A nanobody against an SRPBCC domain-containing protein from Solimonas

A surface made of both helices and loops asks two things of a binder: nonpolar side chains must fit closely enough to exclude water, and polar groups that lose their water need new partners. The site on this SRPBCC domain-containing protein from Solimonas posed both problems, with proline, valine and alanine in its helices and histidine, serine and tyrosine in a loop. All structures and binding effects described here were inferred by computation, not observed.

Target sequence: MAGVLACSAAQAEVVSQTAAGFDIEQRLSLKAEPAKVYDALTDIGRWWNPQHSYSGEAARLHLDARAGGCFCETLADGGSVQHATVIFADRPKLLRLAGALGPLQTMGVSAVLDWALQPTADGTALLMHYRVGGYASTPFEVLAPAVDAVLDEQMQRLKSYVETGKP

Starting nanobody: QVQLQESGGGLVEAGGSLRLSCLGSGLTSHILATGWFRQAPGKEREFVASISTLKGVINYADSVKGRFTISRDNAKNTVYLQMSSLKPEDTAVYYCAGLVLDEGLVWGQGTQVTVSS

The two are predicted to dock like this:
């Protein structure tokens, strides 16, 4: 049998869950070279779903893709939200953020969002992990599927944006 | 701001059925999951059931599997807990809880369920 690497469709799942936390893994195949995918990834206001933003306006989301940079949102009233901090940026291979996203922000958790990019024959393989641990007032078996579903939607929007120009 | 309002509690005989409702109002598009918790006198609040908003992933506590069904009516912003084969051990105040994007965990006021033997 020939060793053909099949580009799988997008996969999203909770790959580990305990009383101490959870690990979500999502895999995407994108029909674009890694540099284009990375640049789209960091242009977060073009693809992030505004229903999962505090302002309701995705264009208010900004990501400064350098160590110490902010994944931040400006609010209409002049307020601001820090969603995460960039802790590792190596274009076009790796972007890693530290931050408890969405409702997790109000809890006592630490979280790391990791995007790794590898070139493929047809474009790019993107591997996302979101690893969360710490104190939460809600059981992790409740949190993890909700978070996985939201992030899956975001990754599908990224793919659509990269491949068609529209999220 | 999200508000949650439970209804449907009451007194029921063992073996009976009861349906609880959780009506969401306010910024309901920010709700990522809705669940039910309960607290019996002298006990800690415990998880009962949950349903995630986007994919409808459902979880049940072991003690209620096969007897309780959680469901959602998106048009009415309402989550239901259908309770069947009720036991005296199910007696508790039942709380609706929402996992909300910008507020974390938001609680309703609670509704009393009493199962008589």

Numbering is sequential along each chain and follows no antibody scheme. At the outset, the binder's CDR2 lay along the target's helical stretch from Glu141 to Glu153, while CDR3 reached target Pro103 and the loop from His52 to Tyr54. Each step mutated the binder and was compared with the reference, the best design up to that point.

The first step was Val100 to Phe in CDR3, and predicted affinity was neither appreciably raised nor lowered. Both side chains only grazed target Pro103, so the ring apparently found little to bury itself against. The starting design remained the reference.

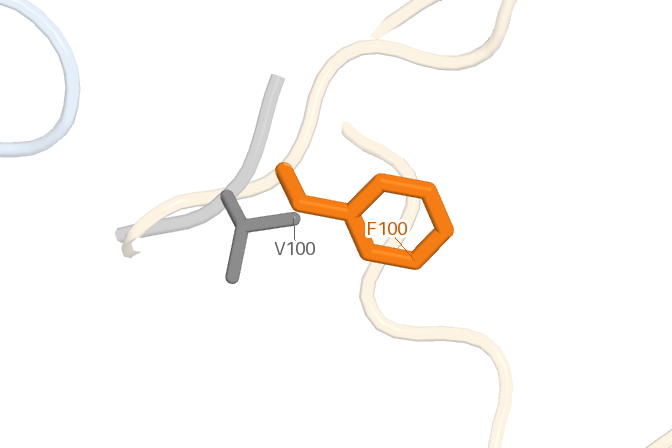
Val100 to Phe, with no target residue near enough to draw; close-ups show the old side chain in gray, the new in orange and target residues in blue. In every panel, a dashed line is a polar contact in that particular model; the text goes by what most predictions agree on, which may be fewer bonds.

The binder carrying His30 to Arg in CDR1, Val57 to Ile in CDR2 and Glu103 to Arg in CDR3 showed a large gain in predicted affinity. Histidine had only brushed target Gln51, whereas Arg30 hydrogen-bonded to the backbone of target Tyr54, a role that suits a long, flexible donor. Position 57 still packed against target Pro145, and position 103 still skimmed target Thr106. The new bond was a plausible cause, although no mutation was isolated. All three were carried into the new reference.

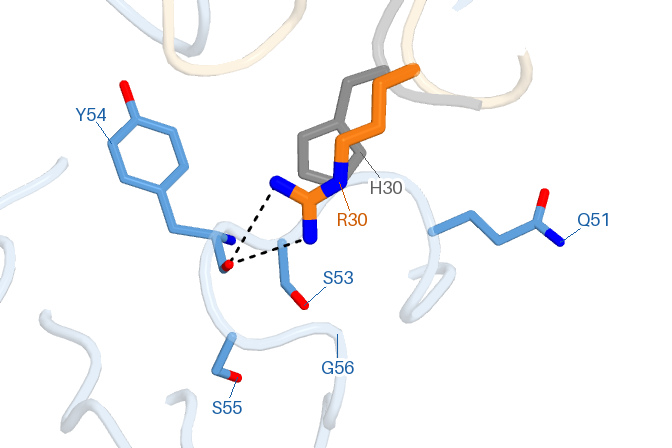
His30 to Arg beside target Gln51, Ser53 and Tyr54.

Introduced together, Ser52 to Ile and Asn59 to Val in CDR2 and Gly104 to Phe in CDR3 severely compromised computed affinity. Ile52 added target Pro145 to serine's contact with Ala146, Phe104 packed against target Thr106, and position 59 remained marginal. However, binder Leu32, Lys55 and Ile57 each lost a helix contact, suggesting that the added bulk displaced its neighbors. The mutations were discarded.

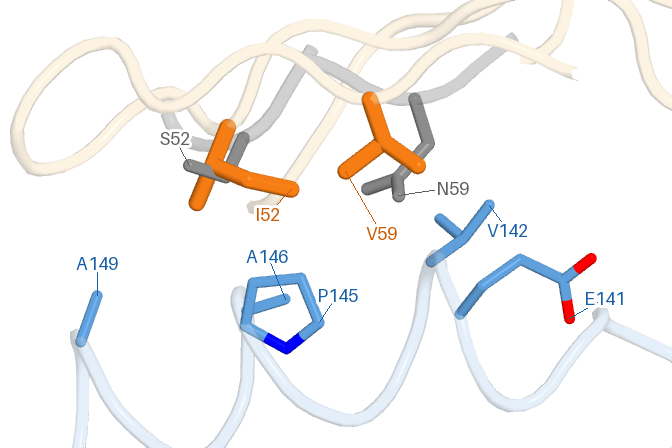
Ser52 to Ile and Asn59 to Val near target Glu141, Pro145 and Ala146.

The variant with Lys55 to Asn in CDR2 and Leu99 to Met and Gly104 to Tyr in CDR3 was predicted to be a much worse binder than the reference, which stood. No reliable bound arrangement emerged, so the new contacts were unknown. Neutral asparagine could not have preserved the salt bridge from Lys55 to target Asp152, but altering Leu99, which had rested on target Pro103 and Leu143, or enlarging Gly104 could also have mattered.

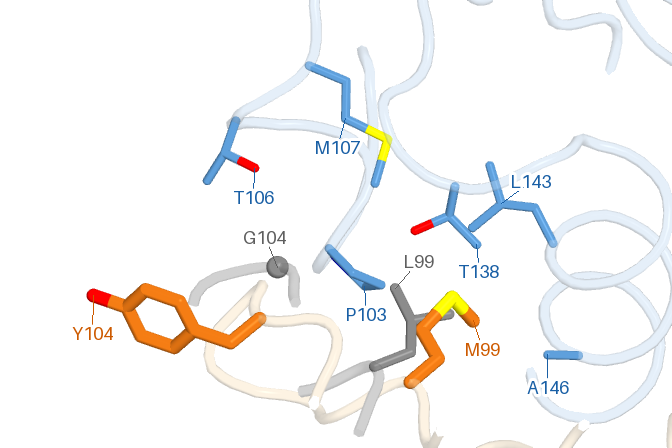
Leu99 to Met and Gly104 to Tyr near target Pro103, Thr106 and Leu143.

With Thr53 to Ser in CDR2, predicted affinity fell sharply. Neither residue touched the target consistently, so direct contacts did not explain the loss. The flanking Ser52 and Leu54 lost their hold on target Ala146 and Val150, respectively, which hinted that threonine's methyl group helped shape the binder's loop. Thr53 was retained.

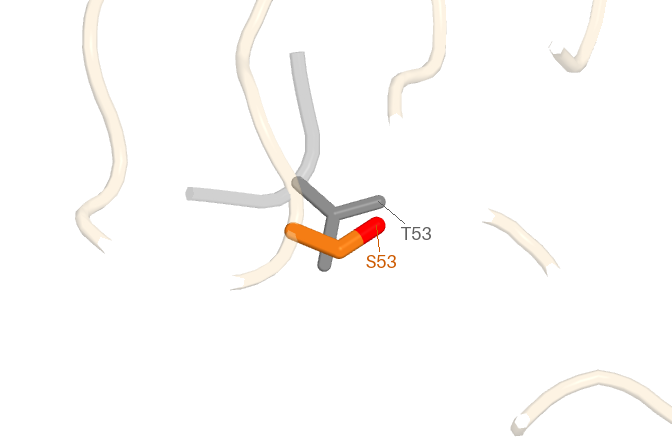
Thr53 to Ser, with no target residue close enough to be drawn.

Combining Ser29 to Thr in CDR1, Ser50 to Trp in CDR2 and Leu99 to Ile in CDR3 brought a large loss of modelled affinity. Position 29 stayed peripheral. Trp50 lay against target Pro145 and Ala146 instead of Val142, and Ile99 kept target Pro103 but exchanged Leu143 for Ala146. Binder Phe37, Ser52 and Leu54 all lost contacts, as though the indole had wedged the surfaces apart. The reference was unchanged.

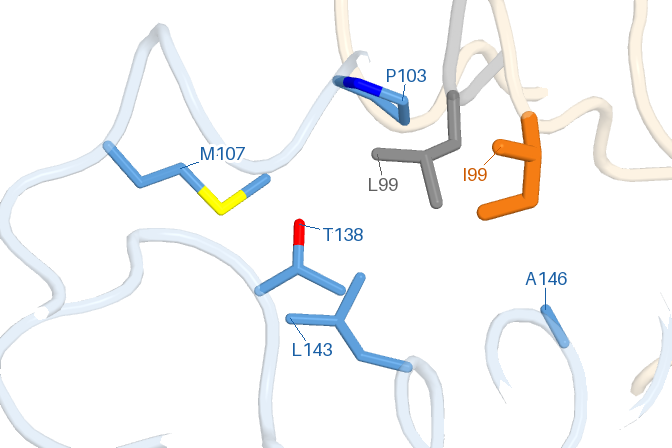
Leu99 to Ile near target Pro103, Leu143 and Ala146.

Ser50 to Gly, with Leu101 to His and Arg103 to His in CDR3, gave a greatly weakened predicted affinity and was set aside. His101 hydrogen-bonded to the backbone of target His52 and Ser53 but lacked leucine's packing against Tyr54. Gly50 gave up target Val142, Arg30 lost its backbone bond, and position 103 remained marginal. New hydrogen bonds, which must repay the cost of shedding water, apparently did not offset these losses.

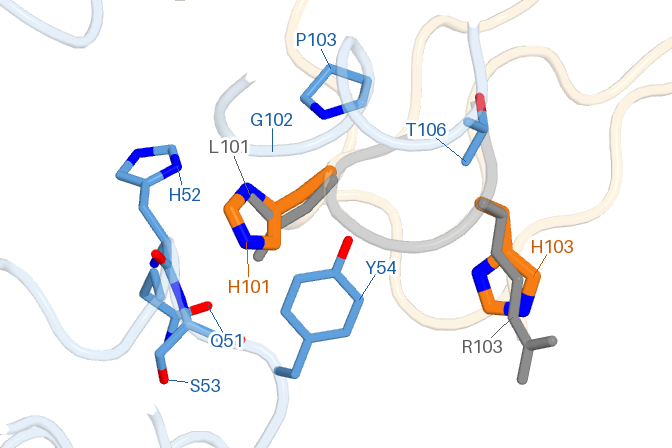
Leu101 to His and Arg103 to His near target His52, Ser53, Tyr54 and Thr106.

The variant bearing Ser50 to Asp, Leu101 to Val and Asp102 to Leu was computed to bind far less well, and it too was dropped. Its position on the target was uncertain. A carboxylate beside target Val142 would be costly to bury, and a shorter residue at 101 might not span the target loop. Binder Asp102 had also packed against target Tyr54, so the cause remained open.

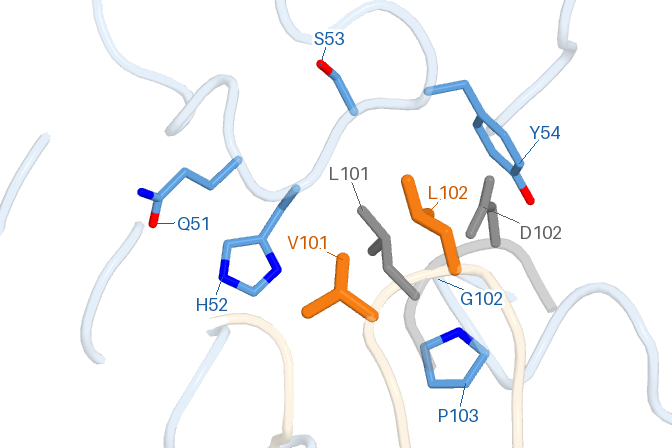
Leu101 to Val and Asp102 to Leu near target His52, Ser53 and Tyr54.

The next step, Arg30 to Asn alone, lowered predicted affinity greatly. Asparagine made no lasting contact, the bond to the backbone of target Tyr54 vanished, and binder Leu101 came away from target Ser53 and Tyr54. This single mutation supported the value of Arg30, probably for its reach and perhaps its charge. Arginine stayed.

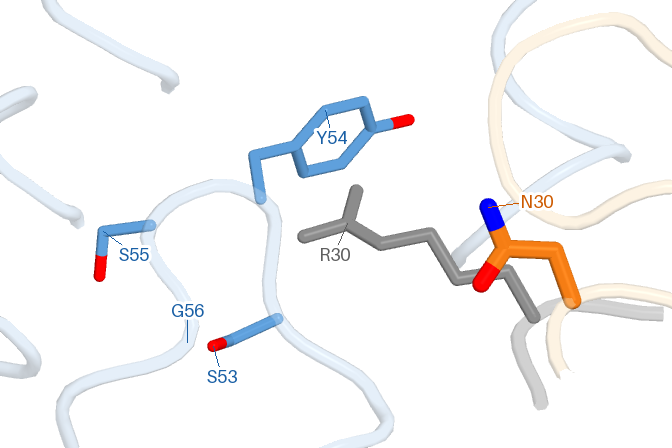
Arg30 to Asn beside target Ser53, Tyr54 and Ser55.

The binder carrying Ser52 to Thr showed a clear gain in predicted affinity and became the reference. Threonine kept serine's contact with target Ala146 and added Pro145. One methyl group seemed to fill space against the helix while preserving the hydroxyl. Isoleucine had reached the same two residues, but it was larger, lacked the hydroxyl and had come with other mutations.

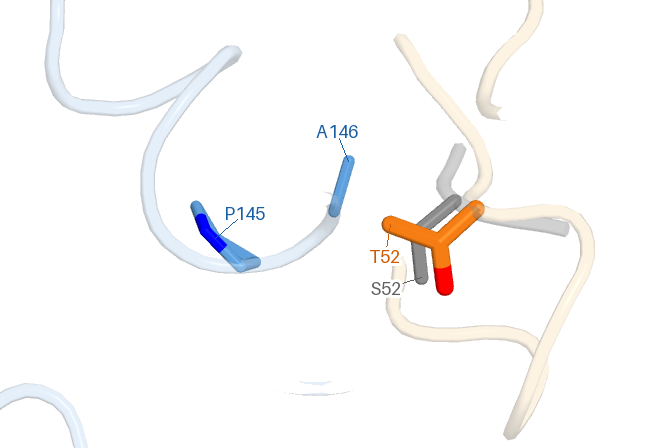
Ser52 to Thr beside target Pro145 and Ala146.

Introduced together, Thr34 to Ile in CDR1, Leu99 to Val and Leu101 to Phe improved computed affinity. Ile34 came just within reach of target Val142, and Val99 added that residue to its contacts with Pro103 and Leu143. Phe101 covered target Gly102 as well as His52, Ser53 and Tyr54. Arg30 shifted its bonding to the backbone of target Gln51 and Ser53, while Thr52 left target Ala146. Better nonpolar fit was a reasonable explanation, though the credit could not be divided. All three entered the reference.

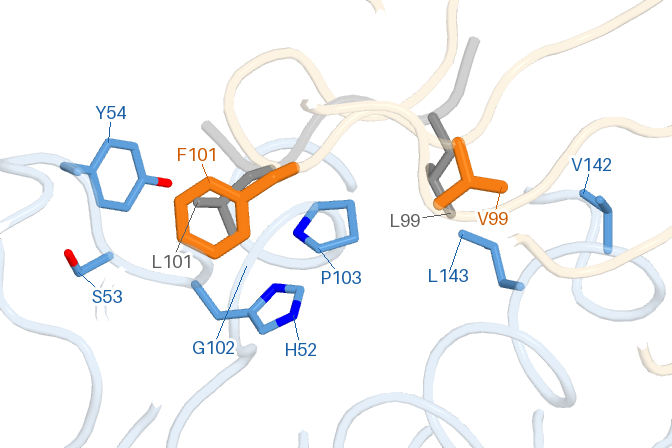
Leu101 to Phe and Leu99 to Val near target His52, Tyr54, Pro103, Val142 and Leu143.

The variant with Leu54 to Gly in CDR2 and Gly104 to Ser and Leu105 to Lys in CDR3 was predicted to be a far poorer binder. Glycine surrendered leucine's packing against target Ala149, Val150 and Glu153. Lys105 traded target Met107 and Pro139 for packing and a backbone bond at Ser137, while Ser104 met Met107. Removing two leucines probably cost more than the polar residues returned, and the reference stood.

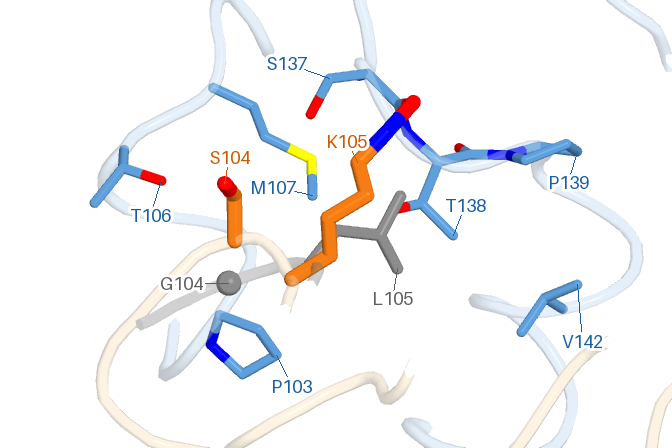
Gly104 to Ser and Leu105 to Lys near target Met107, Ser137 and Pro139.

With Thr52 to Ser, Val100 to Tyr and Phe101 to Trp, modelled affinity dropped steeply. Ser52 lost target Pro145, undoing an earlier favorable mutation, and Tyr100 remained marginal. Trp101 added target Pro103 to phenylalanine's contacts, but binder Asp102 lost target Tyr54. The larger ring may have crowded the loop, although it was not tested alone. None was kept.

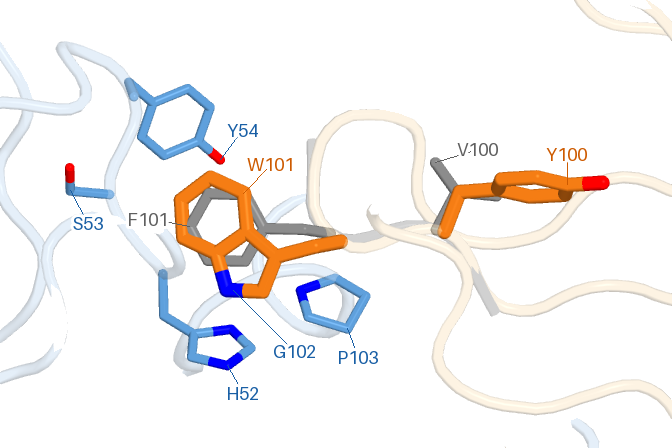
Phe101 to Trp and Val100 to Tyr near target His52, Tyr54 and Pro103.

The binder carrying Ala33 to Leu in CDR1 showed a large loss of predicted affinity. Leucine packed against target Val142 and Ala146, which alanine had only skirted. Surrounding contacts were reshuffled: binder Phe37 and Ser50 lost Val142, while Phe47 gained it. The contacts offered no clear explanation, but the space may have been too tight for leucine. Ala33 remained.

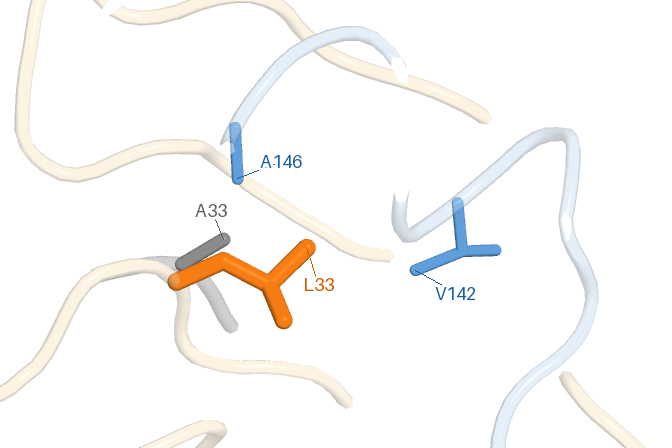
Ala33 to Leu beside target Val142 and Ala146.

Leu32 to Thr in CDR1, together with Thr52 to Val and Gly104 to Phe, gave a severely compromised predicted affinity. Thr32 lost leucine's bridge between target Pro103 and Val150, Val52 kept target Pro145, and Phe104 hardly engaged the target. Binder Asp102 gained a hydrogen bond to target His52, but Ser50 and Val99 lost target Val142. The missing leucine was one likely contributor, and the mutations were discarded.

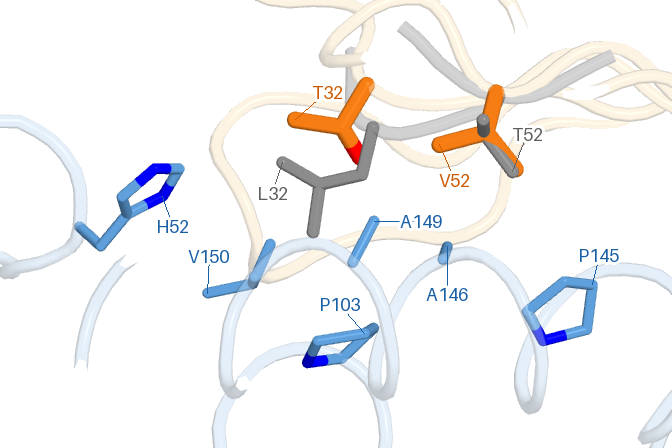
Leu32 to Thr and Thr52 to Val near target Pro103, Pro145 and Val150.

The best design was therefore the reference that carried His30 to Arg, Thr34 to Ile, Ser52 to Thr, Val57 to Ile, Leu99 to Val, Leu101 to Phe and Glu103 to Arg. It was predicted to bind far better than the starting nanobody, with a confidently modelled interface.

Final nanobody: QVQLQESGGGLVEAGGSLRLSCLGSGLTSRILAIGWFRQAPGKEREFVASITTLKGIINYADSVKGRFTISRDNAKNTVYLQMSSLKPEDTAVYYCAGVVFDRGLVWGQGTQVTVSS

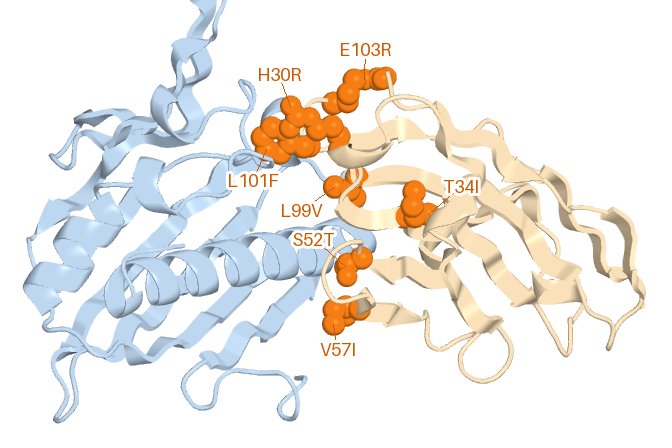
The whole final complex, with the target pale blue, the binder pale orange and side chains that differ from the start as orange spheres.

The predictions favored a closely fitted nonpolar center with polar anchors at its edges. Binder Leu32, Leu54 and Val99 covered target Pro103, Val142, Leu143 and Val150, supported by framework Phe37 and by Leu105 against target Met107 and Pro139. Phe101 lay across the target's His52 to Tyr54 loop. Arg30 supplied a long donor for that loop's backbone, and Lys55 a positive charge for target Asp152.

Single mutations gave the firmest evidence, favoring arginine over asparagine at binder position 30, threonine over serine at 52 and 53, and alanine over leucine at 33. Every variant that replaced Ser50 or Gly104 fared much worse, though always with other mutations present. The predictions thus favored keeping positions 33, 50 and 104 small, and argued against trading nonpolar packing for hydrogen bonds or adding bulk that displaced neighboring contacts.